# A minibinder for a Sir2 family deacetylase

The target was a Sir2 family NAD-dependent deacetylase from Ligilactobacillus equi, possibly a single domain of it: MVMYVTLDKKHVSHFHMVQHDRSVMYSLGDATLVHCIRPDGHYYQVRLGLDKSKDEVHGFYIEAGTFVAFESLGDSNAGFAQISFNFMAIGDNSLMMPNKNQLLQALPAPKNVIERLAIEG

The starting binder had 77 residues: MKKLRRILRKLAKLSLELMEKMDEEDPDSNDFIVIAVDPDPDDDDDEVRVTIPRFVVDPGNGGRARVVAEEEVVLTD

Computed backbone of the complex, before any changes:
Amino acid sequence: MVMYVTLDKKHVSHFHMVQHDRSVMYSLGDATLVHCIRPDGHYYQVRLGLDKSKDEVHGFYIEAGTFVAFESLGDSNAGFAQISFNFMAIGDNSLMMPNKNQLLQALPAPKNVIERLAIEG
Amino acid sequence: MKKLRRILRKLAKLSLELMEKMDEEDPDSNDFIVIAVDPDPDDDDDEVRVTIPRFVVDPGNGGRARVVAEEEVVLTD
Repeated sequence: MVMYVTLDKKHVSHFHMVQHDRSVMYSLGDATLVHCIRPDGHYYQVRLGLDKSKDEVHGFYIEAGTFVAFESLGDSNAGFAQISFNFMAIGDNSLMMPNKNQLLQALPAPKNVIERLAIEG
Repeated sequence: MKKLRRILRKLAKLSLELMEKMDEEDPDSNDFIVIAVDPDPDDDDDEVRVTIPRFVVDPGNGGRARVVAEEEVVLTD
């Protein structure tokens, strides 16, 4: 099973967490900036895309329990970014989407990123 | 290759249309749409069946998300 998410300038994928490992891949359109906060609070970014000169990768692996947000880089004429995941769990208890206050209290990650990309509540 | 790319562009268009509809219904919603595809490599049909779960977030319950609706759509090349 493959899951597809579409993003544009108005629609980001806000910080969320799943309790299983994910392969995340570029599909079509703009490159995607992936924001990751590990459970220990370590923050890193990955660019999903096709342009090696911009250090973009076609896909990468995200460890279970990582808080993840996606946003389109808006770097093409497509007007959208599309990414895919393999074997995403679908269920009431498999996805957590804490608000910015919950994340700011729980994680020592960059406050400006959390404030921009977490849900309000 | 060209068939898959066309299908994926149709998925993107569908997603954008659904997100715009959700914004019109409730612009403050935290709901989101994921398109699930189960490709069958043995299937010669021009049709692709997709499942579109709608997730909502319970603000009073630690930010748990749950599926409140699923829609099935058939896409053709």

The site centered on the target's N-terminal strand, M1 to T6. The binder's first strand paired with it, while the binder's helix lay across target Y4, T6, H11, L28 and F80. The binder's third strand paired with a target loop at L95 and M97.

Nothing was tested at the bench: all structures and effects on binding came from a model. Each design was built on the best so far, the reference, and compared with it.

## The helix and the flanking strands

The first design combined S15→N, V34→E and A65→V. S15 had rested on target T6, V34 on target M3 and V5, and A65 on target L95. Predicted binding improved, and this became the reference. N15 added hydrogen bonding to T6, while E34 and V65 kept their predecessors' partners. The new bonding may have helped, but no change was tested alone.

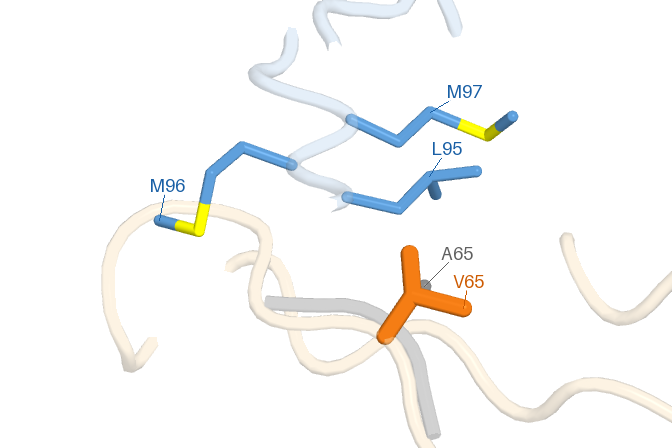
A65→V beside target L95, M96 and M97, with the old side chain gray, the new one orange and target residues blue. Throughout, dashed lines are the polar contacts of just the one model drawn; the text counts only contacts that most of the models share.

Next came A12→V and F55→M. A12 had sat against target F80, and F55 had grazed target M3 and I90. The pair was computed to be unfavorable and was dropped. V12 reached target Q82 as well as F80, but M55 had no stable contact and binder L16 left target D8. A bulkier residue at 12 may have nudged the helix.

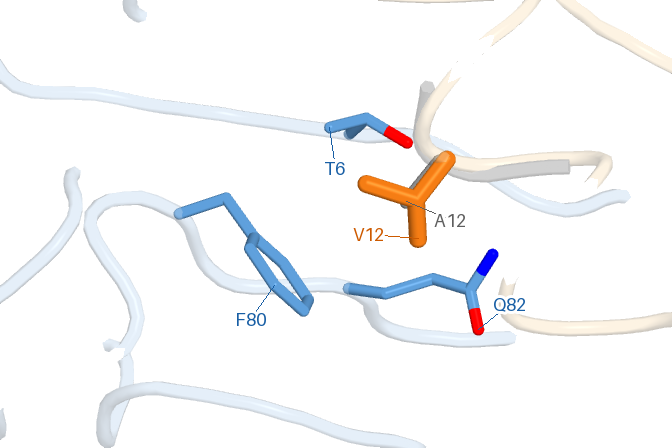
A12→V with target T6, F80 and Q82.

E20→D was tried with D38→N. E20 had been close to the like charge of target D8, and D38 had brushed target M1. Predicted binding was reduced, so neither stayed. D20 formed a salt bridge with target K10 and a hydrogen bond to H11, while N38 left M1. These attractive-looking contacts did not account for the outcome.

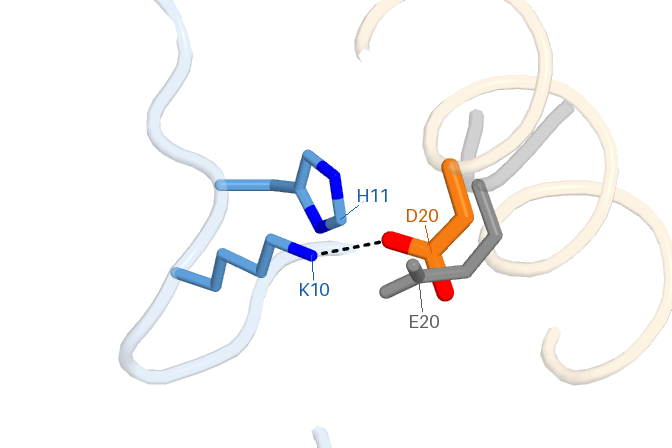
E20→D with target K10 and H11.

## The helix face and the first strand

L16→V and V67→D replaced a leucine lying on target T6 and D8 and a valine touching target I90. Predicted binding fell sharply, and the design was discarded. The model could no longer place the binder reliably. Valine is shorter and less suited to helices than leucine, and aspartate put charge near a hydrophobic residue; either could have been responsible.

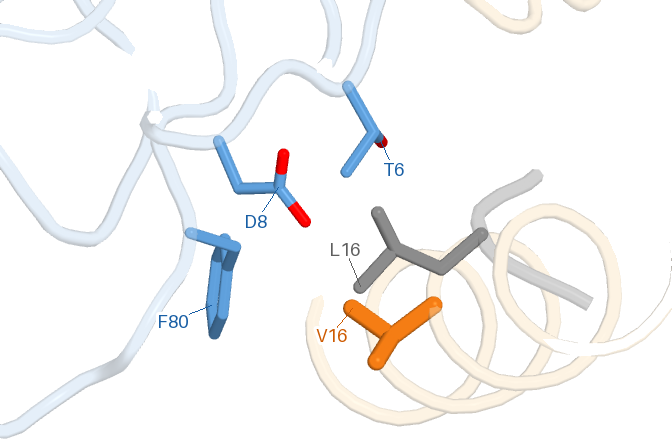
L16→V with target T6, D8 and F80.

Another design paired L8→E with A12→F. L8 had covered target Y4 and L28, with a backbone hydrogen bond to Q82, and A12 had met target F80. This was computed to be strongly unfavorable and was set aside. No trustworthy binding arrangement emerged. Plausibly, the hydrophobic patch could not accept a charge, or the ring was too large for alanine's space.

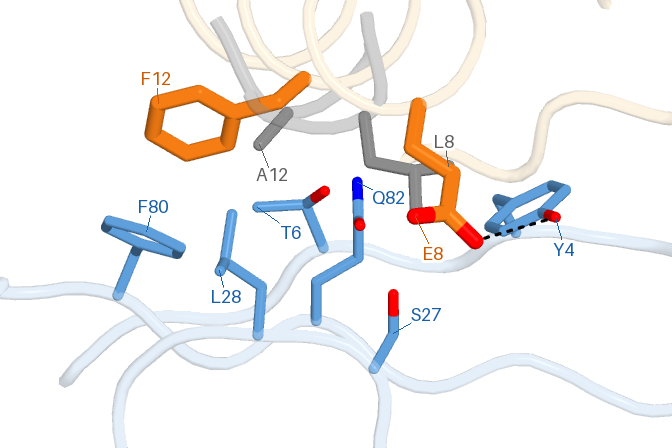
L8→E and A12→F with target Y4, T6, S27, L28, F80 and Q82.

A36→G removed a methyl group that had touched target M1 and M3. Predicted binding was essentially unchanged, and the reference kept alanine. G36 only skimmed target M1, V2 and M3, and binder E34 lost M3, so this packing apparently contributed little.

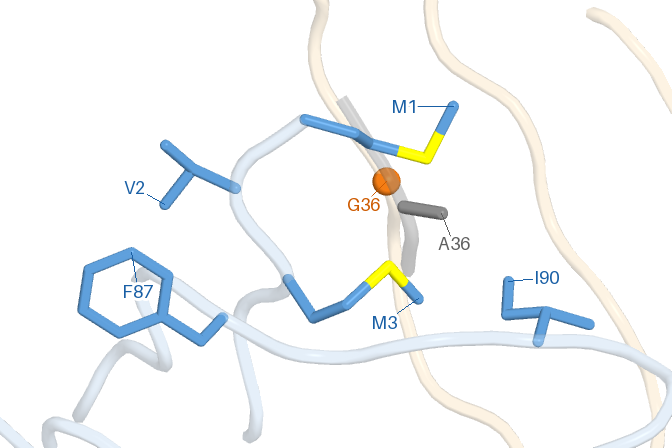
A36→G with target M1, V2, M3, F87 and I90.

R9→K, V37→I and E70→D came together. V37 had paired with the backbone of target V2 and leaned on Y4; R9 had glanced off target L28 and F80, and E70 off target I90. The result was a large reduction in predicted binding, and none was kept. I37 preserved valine's contacts, K9 still brushed L28, D70 left I90, and binder L16 lost target D8. Such small shifts hardly explained the drop.

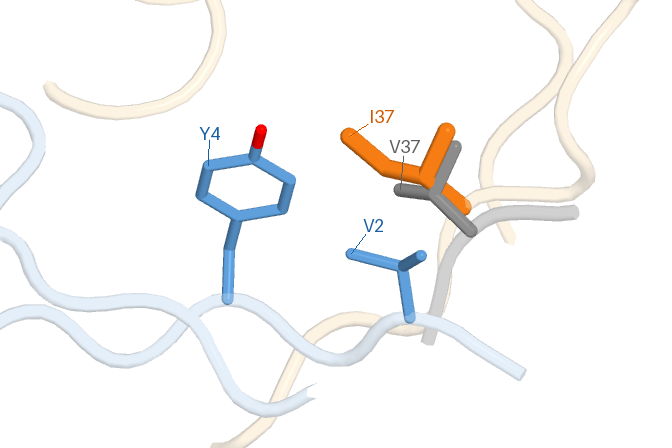
V37→I with target V2 and Y4.

## Across the binder's sheet

V56→S altered a second-strand residue with no lasting target contact. The change was computed to be favorable and entered the reference. S56 stayed clear of the target too, although binder L11 now settled against target Y4. Any benefit was probably indirect, perhaps through the binder's own fold.

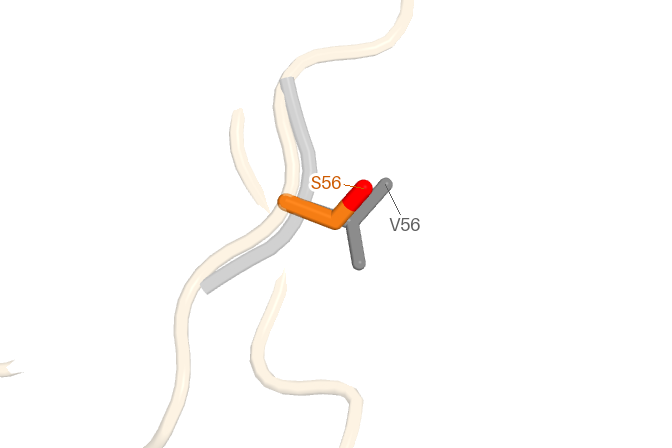
V56→S, with no target residue near enough to be drawn.

M19→Y, V37→M and G63→W followed. M19 had lain on target H11, V37 had paired with target V2 and touched Y4, and G63 had paired with target M97. Predicted binding was greatly reduced, so the reference stood. Y19 bonded to the backbone of target T6, and W63 spread over target F67, M96, P98 and Q102. However, M37 traded V2 and Y4 for M1, and binder N15 lost its bond to the T6 backbone. Disrupted strand pairing may have outweighed the added surface.

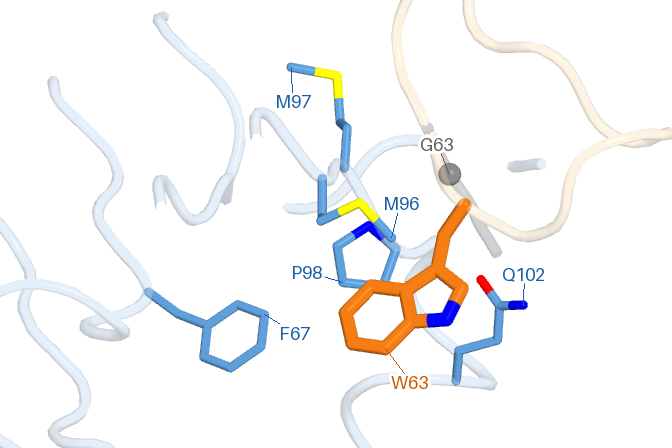
G63→W with target F67, M96, M97, P98 and Q102.

The next design carried N15→A, G62→P and V67→L. N15 had bonded to both the side chain and backbone of target T6, G62 had skimmed target M96, P98 and Q102, and V67 by then had no regular partner. The combination reduced predicted binding and was not retained. A15 touched T6 without hydrogen bonding, P62 grazed only Q102, and L67 found no partner. The lost bonds were a plausible cause, though proline could also have strained the loop.

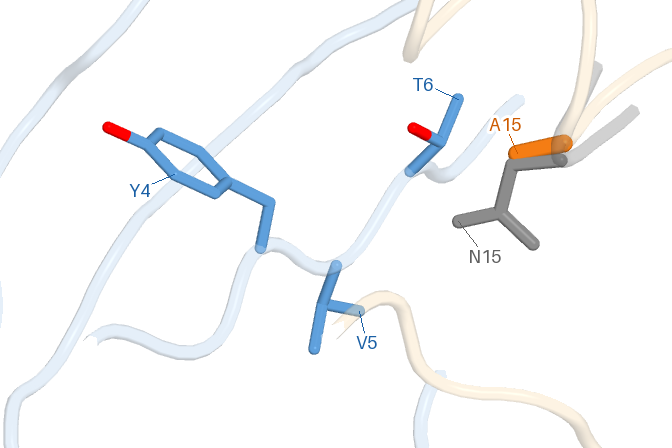
N15→A with target Y4, V5 and T6.

P53→L replaced a second-strand proline that had scarcely reached target M3. Predicted binding improved, giving a new reference. L53 nestled against target M3 and I90, although binder N15 lost its bond to the T6 backbone. Leucine probably covered this hydrophobic patch better, and it restored a backbone NH useful in a strand.

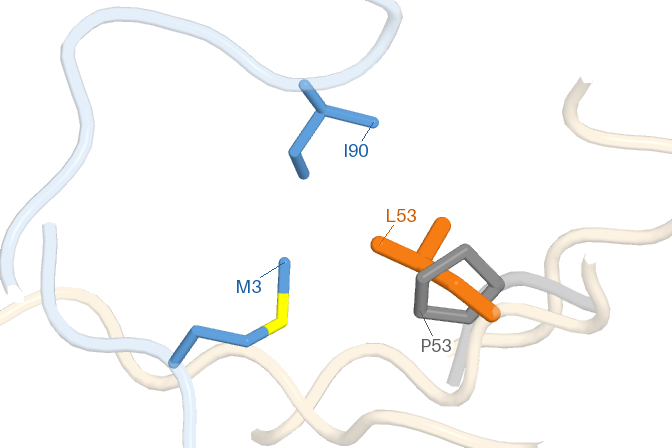
P53→L with target M3 and I90.

## Along the helix and its ends

L11→I and M19→Q changed residues resting on target Y4 and H11, respectively. Together they were computed to be favorable, and both were carried forward. Each kept its partner, while binder L8 lost target L28 and binder E20 lost a salt bridge to target K10. Glutamine may suit the polar histidine, but the contacts offered no clear explanation.

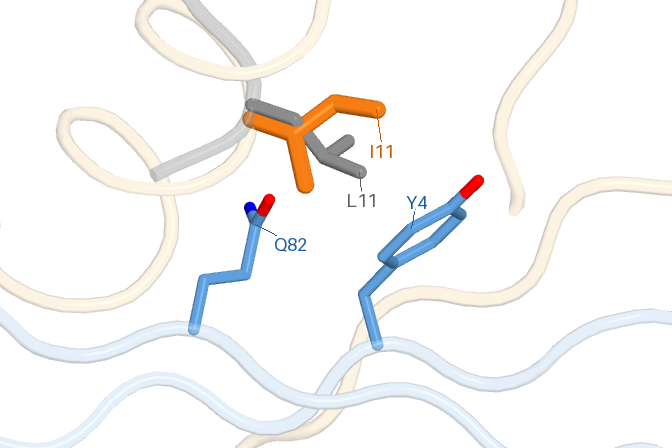
L11→I with target Y4 and Q82.

M22→A and D28→N involved binder residues that had not engaged the target. Predicted binding stayed about level, and the reference was retained. Neither replacement reached the target, consistent with positions outside the interface.

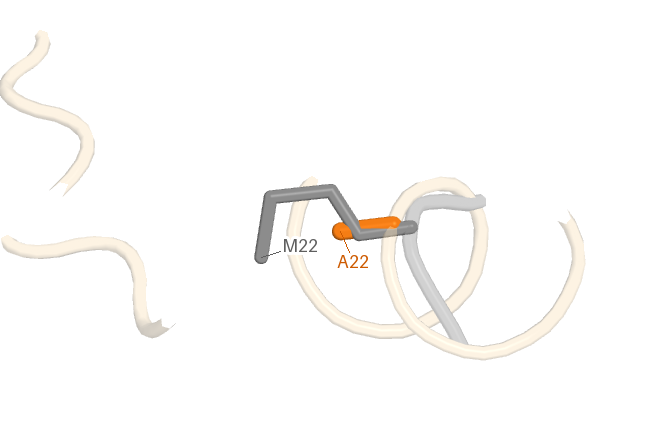
M22→A, with no target residue within drawing range.

D23→P removed an aspartate that had hydrogen bonded to target H11. Predicted binding was reduced, and aspartate stayed. P23 made no sustained contact, though binder E20 took up a bond to H11 and binder P59 gained one to target Q102. The lost aspartate bond, or proline's distortion of the helix end, may have cost more than these returned.

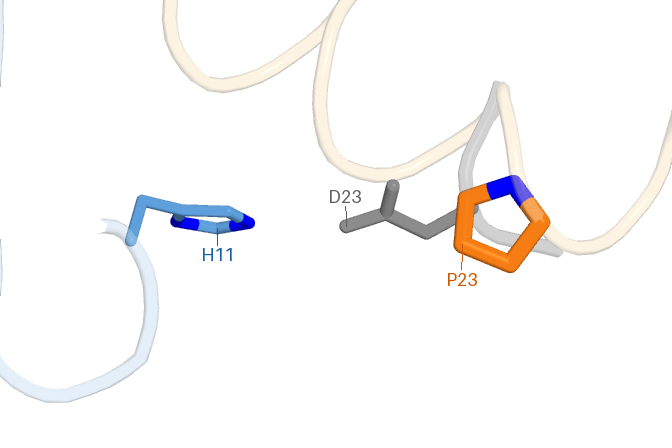
D23→P with target H11.

R5→E reversed the charge of a residue lying against target L28. It left predicted binding much the same and was not adopted. E5 also rested on L28, suggesting that the side chain's carbon stem mattered more than its charge.

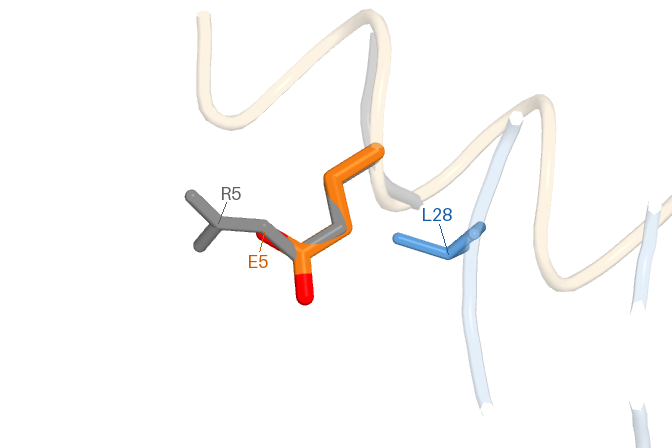
R5→E with target L28.

R9→K was then tried alone, where arginine had lightly touched target L28 and F80. Predicted binding was effectively unchanged, so arginine remained. K9 packed against L28. This pointed to V37→I, E70→D or the combination as the source of the earlier large drop, though the reference had since changed.

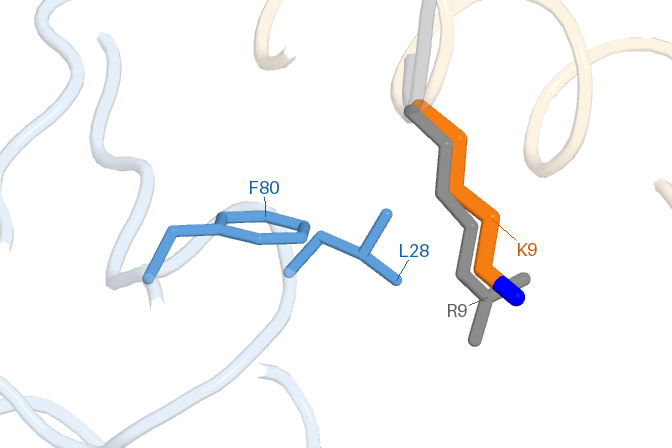
R9→K with target L28 and F80.

## The whole interface

The best design carried L11→I, S15→N, M19→Q, V34→E, P53→L, V56→S and A65→V. Its predicted binding was greatly improved over the start, and its interface was modelled with confidence.

Its sequence was: MKKLRRILRKIAKLNLELQEKMDEEDPDSNDFIEIAVDPDPDDDDDEVRVTILRFSVDPGNGGRVRVVAEEEVVLTD

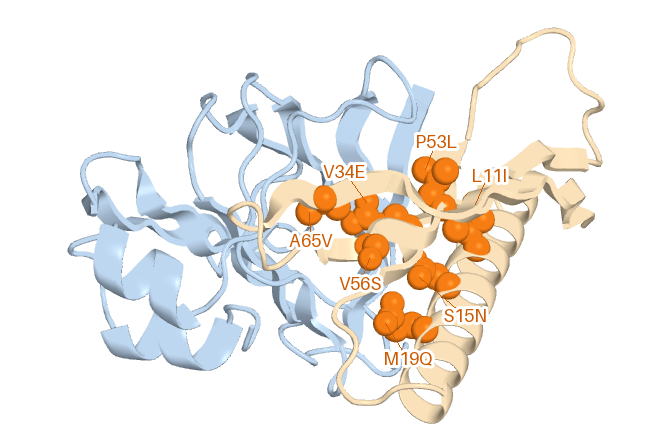
The final complex, with the target pale blue, the binder pale orange and side chains that differ from the start as orange spheres.

The predictions favored a binder that paired backbones in two places: I35 and V37 with target Y4 and V2, and G63 and V65 with target M97 and L95. Around these, they favored hydrophobic side chains: L53 on target M3 and I90, F32 and V57 on target M97, and L8 and I11 on target Y4. The rest of the helix face held a small residue at 12 against target F80, leucine at 16, and polar N15, Q19 and D23 toward target T6 and H11. Away from the interface, serine was preferred to valine at 56.

The predictions argued against proline at 23 and, less certainly because the changes came in groups, against charge at 8, bulk at 12, shortening 15 or 16, and replacing V37. Positions 5, 9, 22, 28 and 36 tolerated the changes tried. Extra contacts did not by themselves improve predicted binding; the favored designs kept the strand pairing and the helix face in place.